An arginine in a loop between helices sits at the centre of this site on the paired amphipathic helix protein SIN3 4-like, from the IRL clade of legumes. Around it lie acidic, basic and hydrophobic side chains. The binder is an antibody Fv.

Target sequence: MSGSSSANNVISTDDTLVYLDEIKDAFKDEVEKFNDFIEIMRDFKERRIDVEDVASRVKELFKEHEELLMKFNNYLPDEYKISPQ

Starting design: VH: EVQLQESGPSLVKPSQTLSLTCSVTGDSITSNMWSWIRKFPGNKLEYMGYIKPDGSTYYHPSLKSRISITRDTSKNQHYLQLSSVTTEDTATYYCANGGLDYWGEGTLVTVSA VL: DIVLTQSPATLSVTPGDSVSLSCRASQSVVFILHWYQQKSHESPRLLIKYKDELDSGIPSRFSGSGSGTDFTLSINSVETEDFGMYFCQQSYSKPFTFGGGTKLEIK

Antibody residues are marked HC (heavy chain) or LC (light chain) and numbered sequentially along each chain; unmarked residues belong to the target. All structures and changes in binding described here are computed from modelled interfaces, not measured.

At the start, target R47 is hydrogen-bonded by LC H34, LC S91 and the HC G98 backbone, while HC M33 lies against R47, R48 and I49. HC Y50, HC K52 and LC K94 face the acidic patch of D50, E52 and D53. LC Y50 and LC E53 engage K45, and LC Y92 and LC S93 cover the stretch from Y75 to E79.

## Step 1: HC Y50M and LC S91R

Together, HC Y50M and LC S91R are predicted to be tolerated, and the starting design remains the current lead. The methionine gives up the tyrosine's hydrogen bond and packing with D50, while the arginine trades a hydrogen bond to R47 for a salt bridge to D50. The pose shifts, and HC K52 exchanges D50 for E52, so gains and losses plausibly cancel.

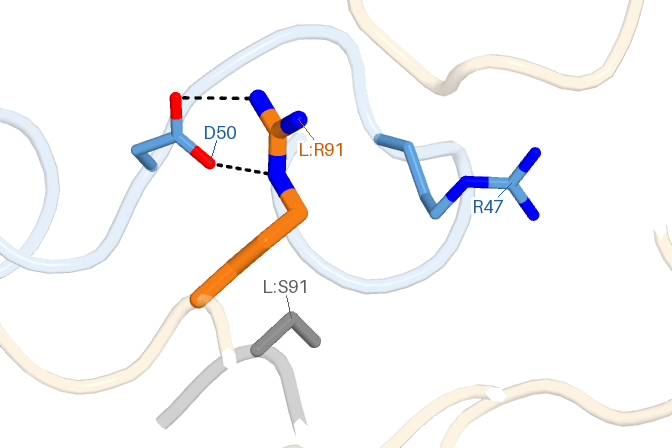
LC S91R is shown with the old side chain in gray, the new one in orange, and target R47 and D50 in blue. In every panel, a dashed line is a polar contact in that particular model; only those that persist from model to model count as bonds in the text.

## Step 2: LC K94D

LC K94D, in CDR-L3, is predicted to be severely damaging. The lysine forms salt bridges with D50 and E52, whereas the aspartate variant cannot be placed reliably on the target. Repulsion between the new carboxylate and the acidic patch is the likely cause.

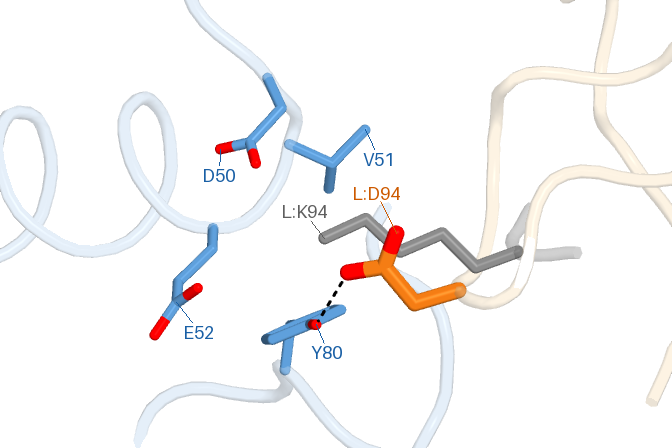
LC K94D is shown beside target D50, V51, E52 and Y80.

## Step 3: HC Y50P and LC S93E

The combination of HC Y50P and LC S93E scores far below the current lead and yields no dependable pose. Proline removes the ring and hydroxyl that engage D50 and may distort CDR-H2. Glutamate puts a negative charge where serine hydrogen-bonds to E79. Either replacement could account for the loss.

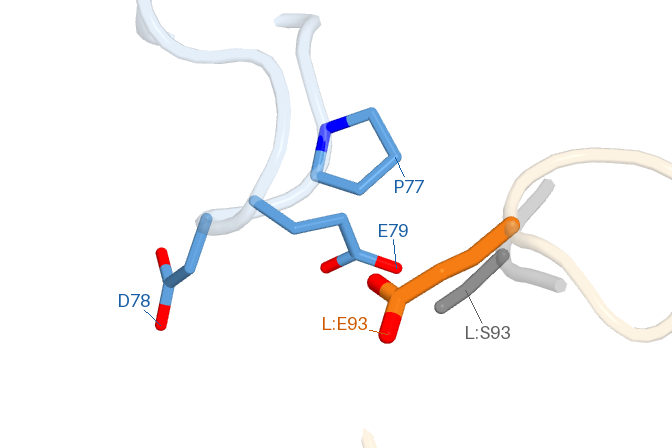
LC S93E, overlaid on the earlier design's pose, is shown with target P77, D78 and E79.

## Step 4: LC S91W

LC S91W scores level with the current lead and is not carried forward. The serine's hydrogen bond to R47 gives way to indole packing against F44, R47, I49 and D50. HC K52 meanwhile loses its packing and salt bridge with D50, which may offset the added surface.

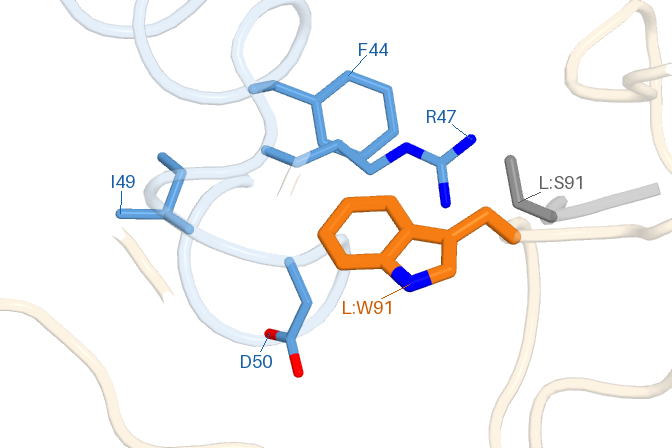
LC S91W is shown among target F44, R47, I49 and D50.

## Step 5: HC N32Q and LC S93Y

HC N32Q with LC S93Y is predicted to be tolerated, leaving the current lead unchanged. Either amide at HC 32 only grazes the target near R48. The tyrosine still rests on P77 but lacks the serine's hydrogen bond to E79, and LC K94 loses its bridge to E52. Those polar contacts appear dispensable in this setting.

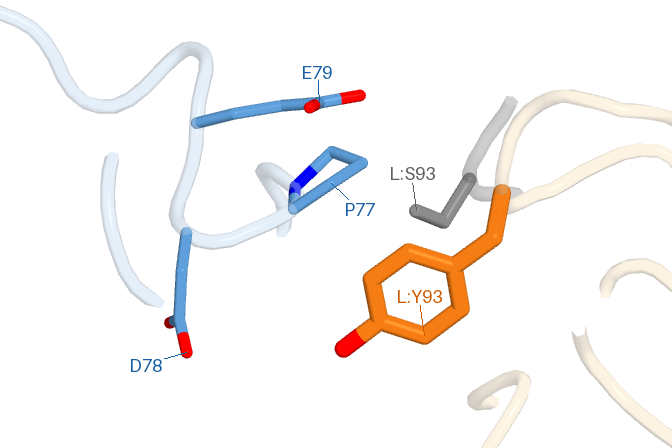
LC S93Y is shown next to target P77, D78 and E79.

## Step 6: HC Y50F and LC Y50F

Making HC Y50F and LC Y50F together is predicted to be damaging, and the pose becomes uncertain. Phenylalanine keeps each ring but drops the hydroxyl. Since HC Y50 hydrogen-bonds to D50 and LC Y50 to the K45 backbone, at least one of these hydroxyls probably matters.

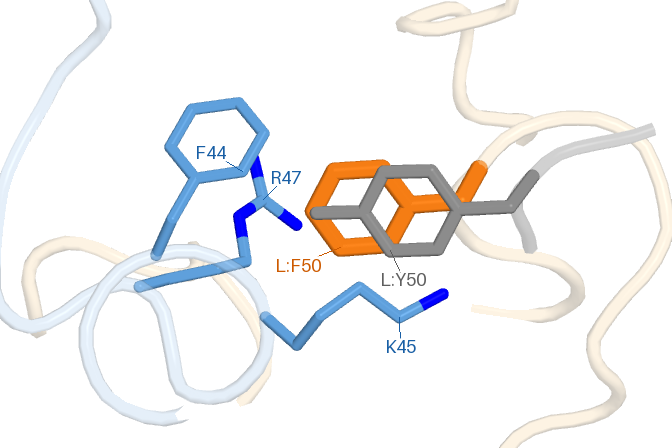
LC Y50F is shown with target F44, K45 and R47.

## Step 7: HC S31K and LC Y92D

The variant carrying HC S31K and LC Y92D scores below the current lead, with no trustworthy placement. LC Y92 lies across Y75, L76 and P77 and hydrogen-bonds to the L76 backbone, a role that a short, charged aspartate seems ill suited to fill. The lysine may add repulsion from R48, which HC S31 only brushes.

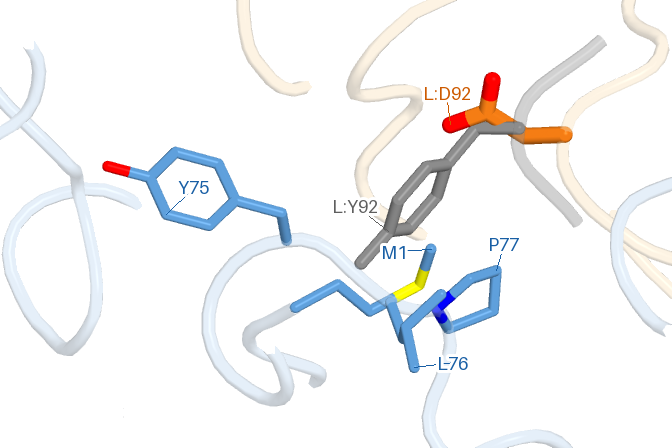
LC Y92D is shown near target Y75, L76 and P77.

## Step 8: HC G98I and LC Y92W

HC G98I plus LC Y92W is predicted to be strongly damaging, and no reliable complex emerges. The glycine in CDR-H3 offers its backbone to R47, where a branched side chain may not fit. Tryptophan could also disturb the tyrosine's fit along Y75 to P77, and the effects cannot be separated.

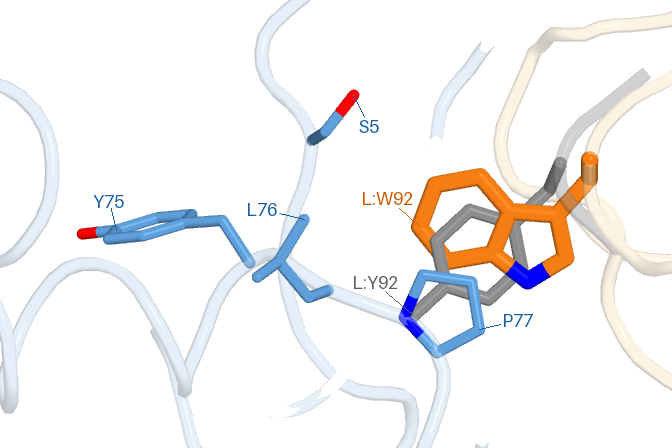
LC Y92W is shown alongside target Y75, L76 and P77.

## Step 9: LC V30L and LC S93K

LC V30L with LC S93K is predicted to be advantageous, and this design becomes the current lead. In CDR-L1, valine scarcely reaches I11, whereas the longer leucine rests against Y75. The lysine replaces a hydrogen bond to E79 with a salt bridge and packing. LC I32 loses contact with F44, but the new hydrophobic contact, the charge pairing or both apparently outweigh this.

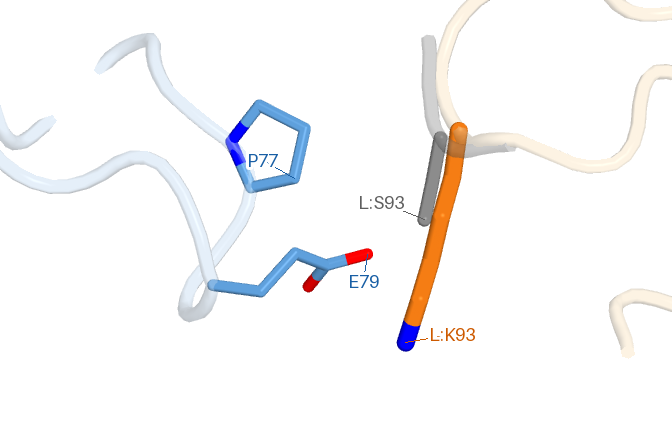
LC S93K is shown with target P77 and E79.

## Step 10: LC L30D

LC L30D scores far below the current lead. The leucine's contact with Y75 disappears, and the aspartate finds no lasting partner. The pose also shifts, and HC M33 no longer lies against R47, suggesting that a charge at this hydrophobic edge can unsettle the centre of the interface.

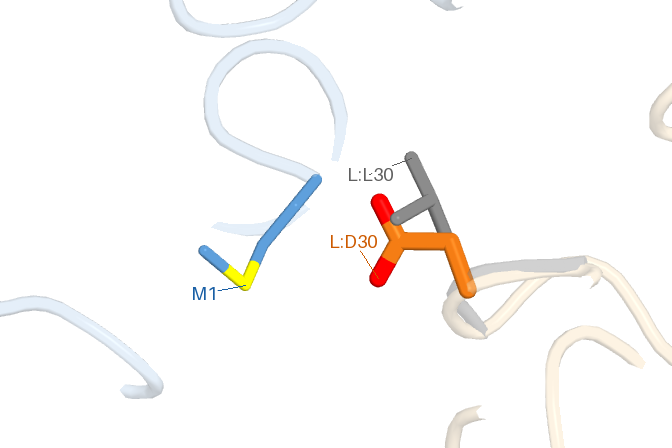
LC L30D is shown with target M1, with the old binder overlaid on the new pose.

## Step 11: HC P53S and HC T57A

HC P53S and HC T57A, both in CDR-H2, together score above the current lead and are carried forward. The proline only skims R48, and neither the threonine nor the new residues hold a steady contact with the target. The contacts do not explain the gain; a change in loop shape near HC K52 is one possibility.

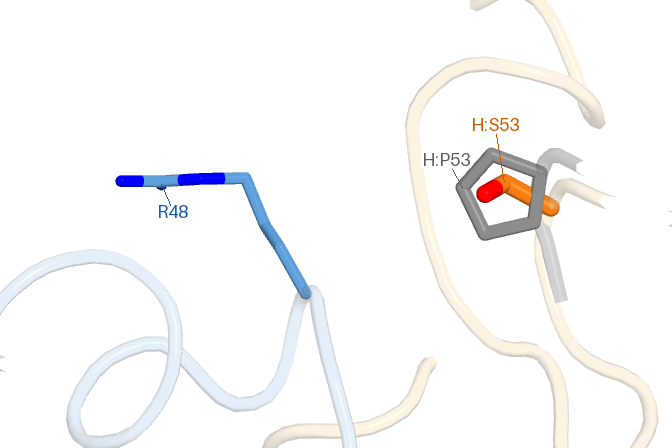
HC P53S is shown near target R48.

## Step 12: HC G98D and LC K94M

Pairing HC G98D with LC K94M is predicted to be severely damaging and leaves the pose unresolved. Methionine cannot reproduce the lysine's salt bridges to D50 and E52. The glycine by now touches R47 only lightly, and an aspartate there, despite its complementary charge, may lack room. Either replacement may be responsible.

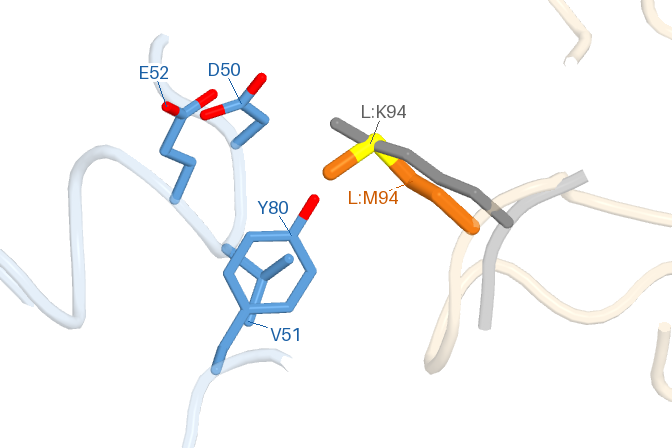
LC K94M is shown beside target D50, V51, E52 and Y80.

## Step 13: LC S91Q

LC S91Q is predicted to be advantageous and joins the current lead. Where serine offers R47 only a hydrogen bond, glutamine makes a backbone hydrogen bond with it and also packs against it. A longer, neutral, polar side chain seems to fit this arginine more closely.

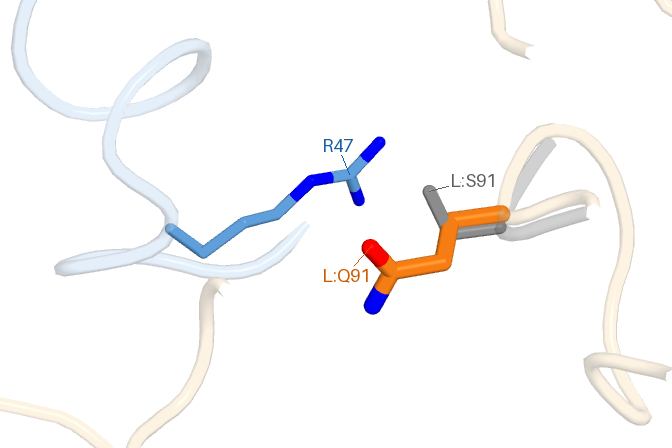
LC S91Q is shown with target R47.

## Step 14: LC Q91W

With LC Q91W, the design scores far below the current lead. The indole contacts F44 and R47, but the hydrogen bond with R47 is gone. LC I32 and LC Y50 gain contacts with F44, while HC M33 loses packing on R47 and D50, and HC Y50 on D50. Tryptophan matches serine in step 4 but here faces glutamine in a changed background; in both cases its bulk appears to cost heavy-chain contacts.

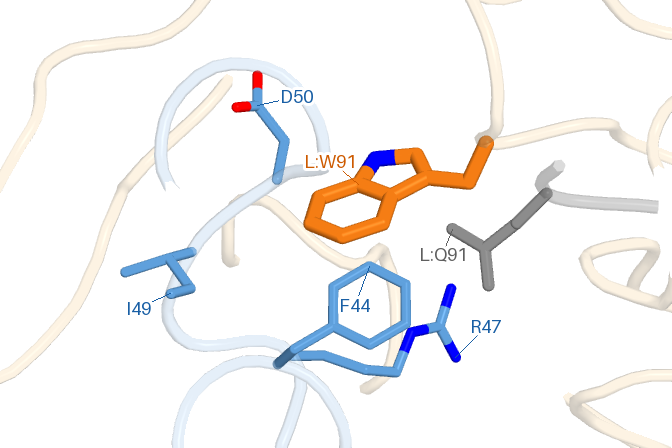
LC Q91W is shown among target F44, R47, I49 and D50.

## Step 15: HC A57T and LC K94R

HC A57T with LC K94R is predicted to be tolerated, and neither is kept. HC 57 has no stable target contact in either form. The lysine at this stage bridges only to E52, whereas arginine reaches D50 and E52 and hydrogen-bonds to Y80. Retaining the positive charge may be what counts, though the restored threonine could mask a gain.

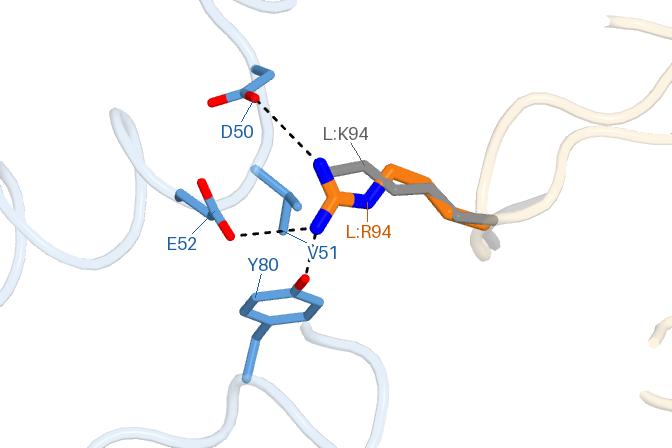
LC K94R is shown with target D50, V51, E52 and Y80.

## Step 16: HC N32D

HC N32D scores about the same as the current lead, which stands. The asparagine in CDR-H1 is in marginal contact with R47 and R48, as is the aspartate, which also brushes E46. No salt bridge forms, so the charge is probably too peripheral to help.

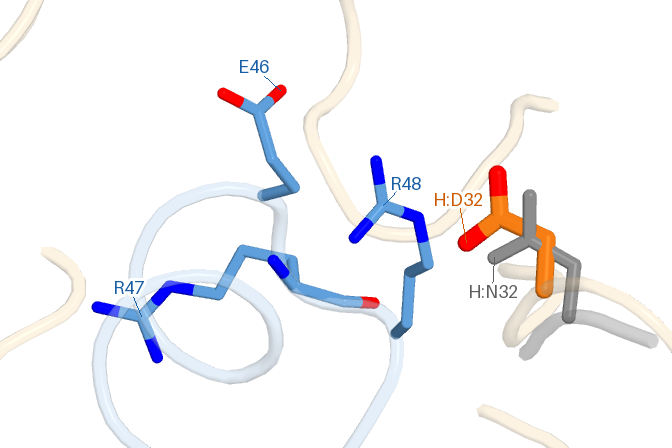
HC N32D is shown near target E46, R47 and R48.

## Step 17: LC Y92V

LC Y92V is predicted to be strongly damaging, and the variant has no well-defined pose. In the current lead the tyrosine rests on P77. Aromatic rings stack favorably on proline, and a short, branched valine probably cannot supply that surface.

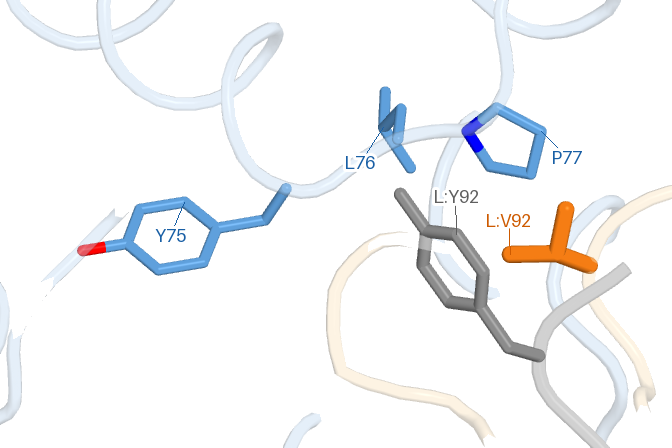
LC Y92V is shown beside target Y75, L76 and P77.

## Step 18: LC D55E and LC F96Y

LC D55E and LC F96Y are jointly predicted to be tolerated and are not adopted. Neither acid at LC 55 engages the target steadily, and either ring at LC 96 only grazes R47. Conservative replacements at such marginal positions plausibly leave the interface much as it is.

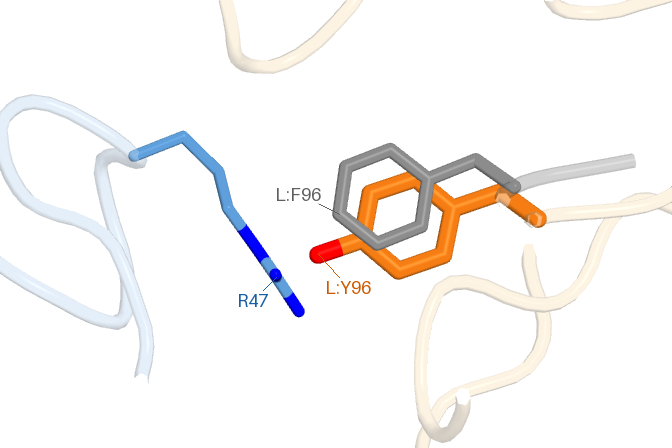
LC F96Y is shown with target R47.

## The final design

The best design is that of step 13, carrying HC P53S, HC T57A, LC V30L, LC S91Q and LC S93K. It scores far above the starting design, and its interface is predicted with moderate confidence.

Final sequence: VH: EVQLQESGPSLVKPSQTLSLTCSVTGDSITSNMWSWIRKFPGNKLEYMGYIKSDGSAYYHPSLKSRISITRDTSKNQHYLQLSSVTTEDTATYYCANGGLDYWGEGTLVTVSA VL: DIVLTQSPATLSVTPGDSVSLSCRASQSVLFILHWYQQKSHESPRLLIKYKDELDSGIPSRFSGSGSGTDFTLSINSVETEDFGMYFCQQQYKKPFTFGGGTKLEIK

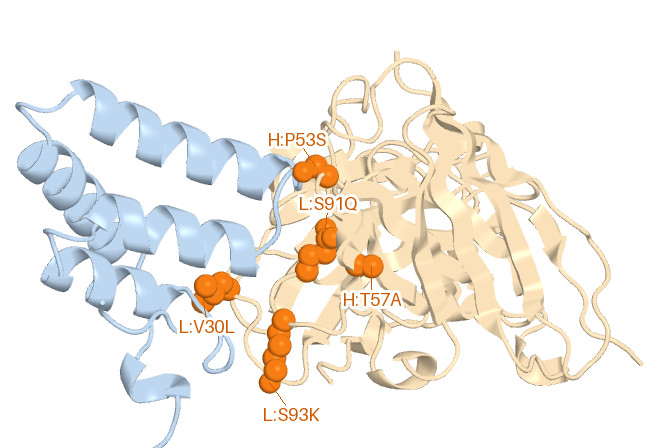
The whole final complex is shown with the target in pale blue, the binder in pale orange, and side chains that differ from the start as orange spheres.

## What the target wants from a binder

Around R47, the predictions favor a close, neutral fit, with glutamine at LC 91 and packing from HC M33. Across the acidic surface they favor positive charge: HC K52 facing D50 and D53, lysine or arginine at LC 94 facing E52, and LC K93 facing E79. The hydrophobic edge suits tyrosine at LC 92 on P77 and leucine at LC 30 on Y75, although LC L30 and LC K93 are only introduced together. Tyrosines at HC 50 and LC 50 supply hydrogen bonds to D50 and the K45 backbone, and LC E53 pairs with K45.

The clearest things to avoid, according to the predictions, are aspartate at LC 30 or LC 94, valine at LC 92, and tryptophan in place of LC Q91. Paired replacements also caution against removing both tyrosine hydroxyls or adding a side chain at HC G98. Extra local contacts are not expected to improve binding when they displace others around R47 and D50.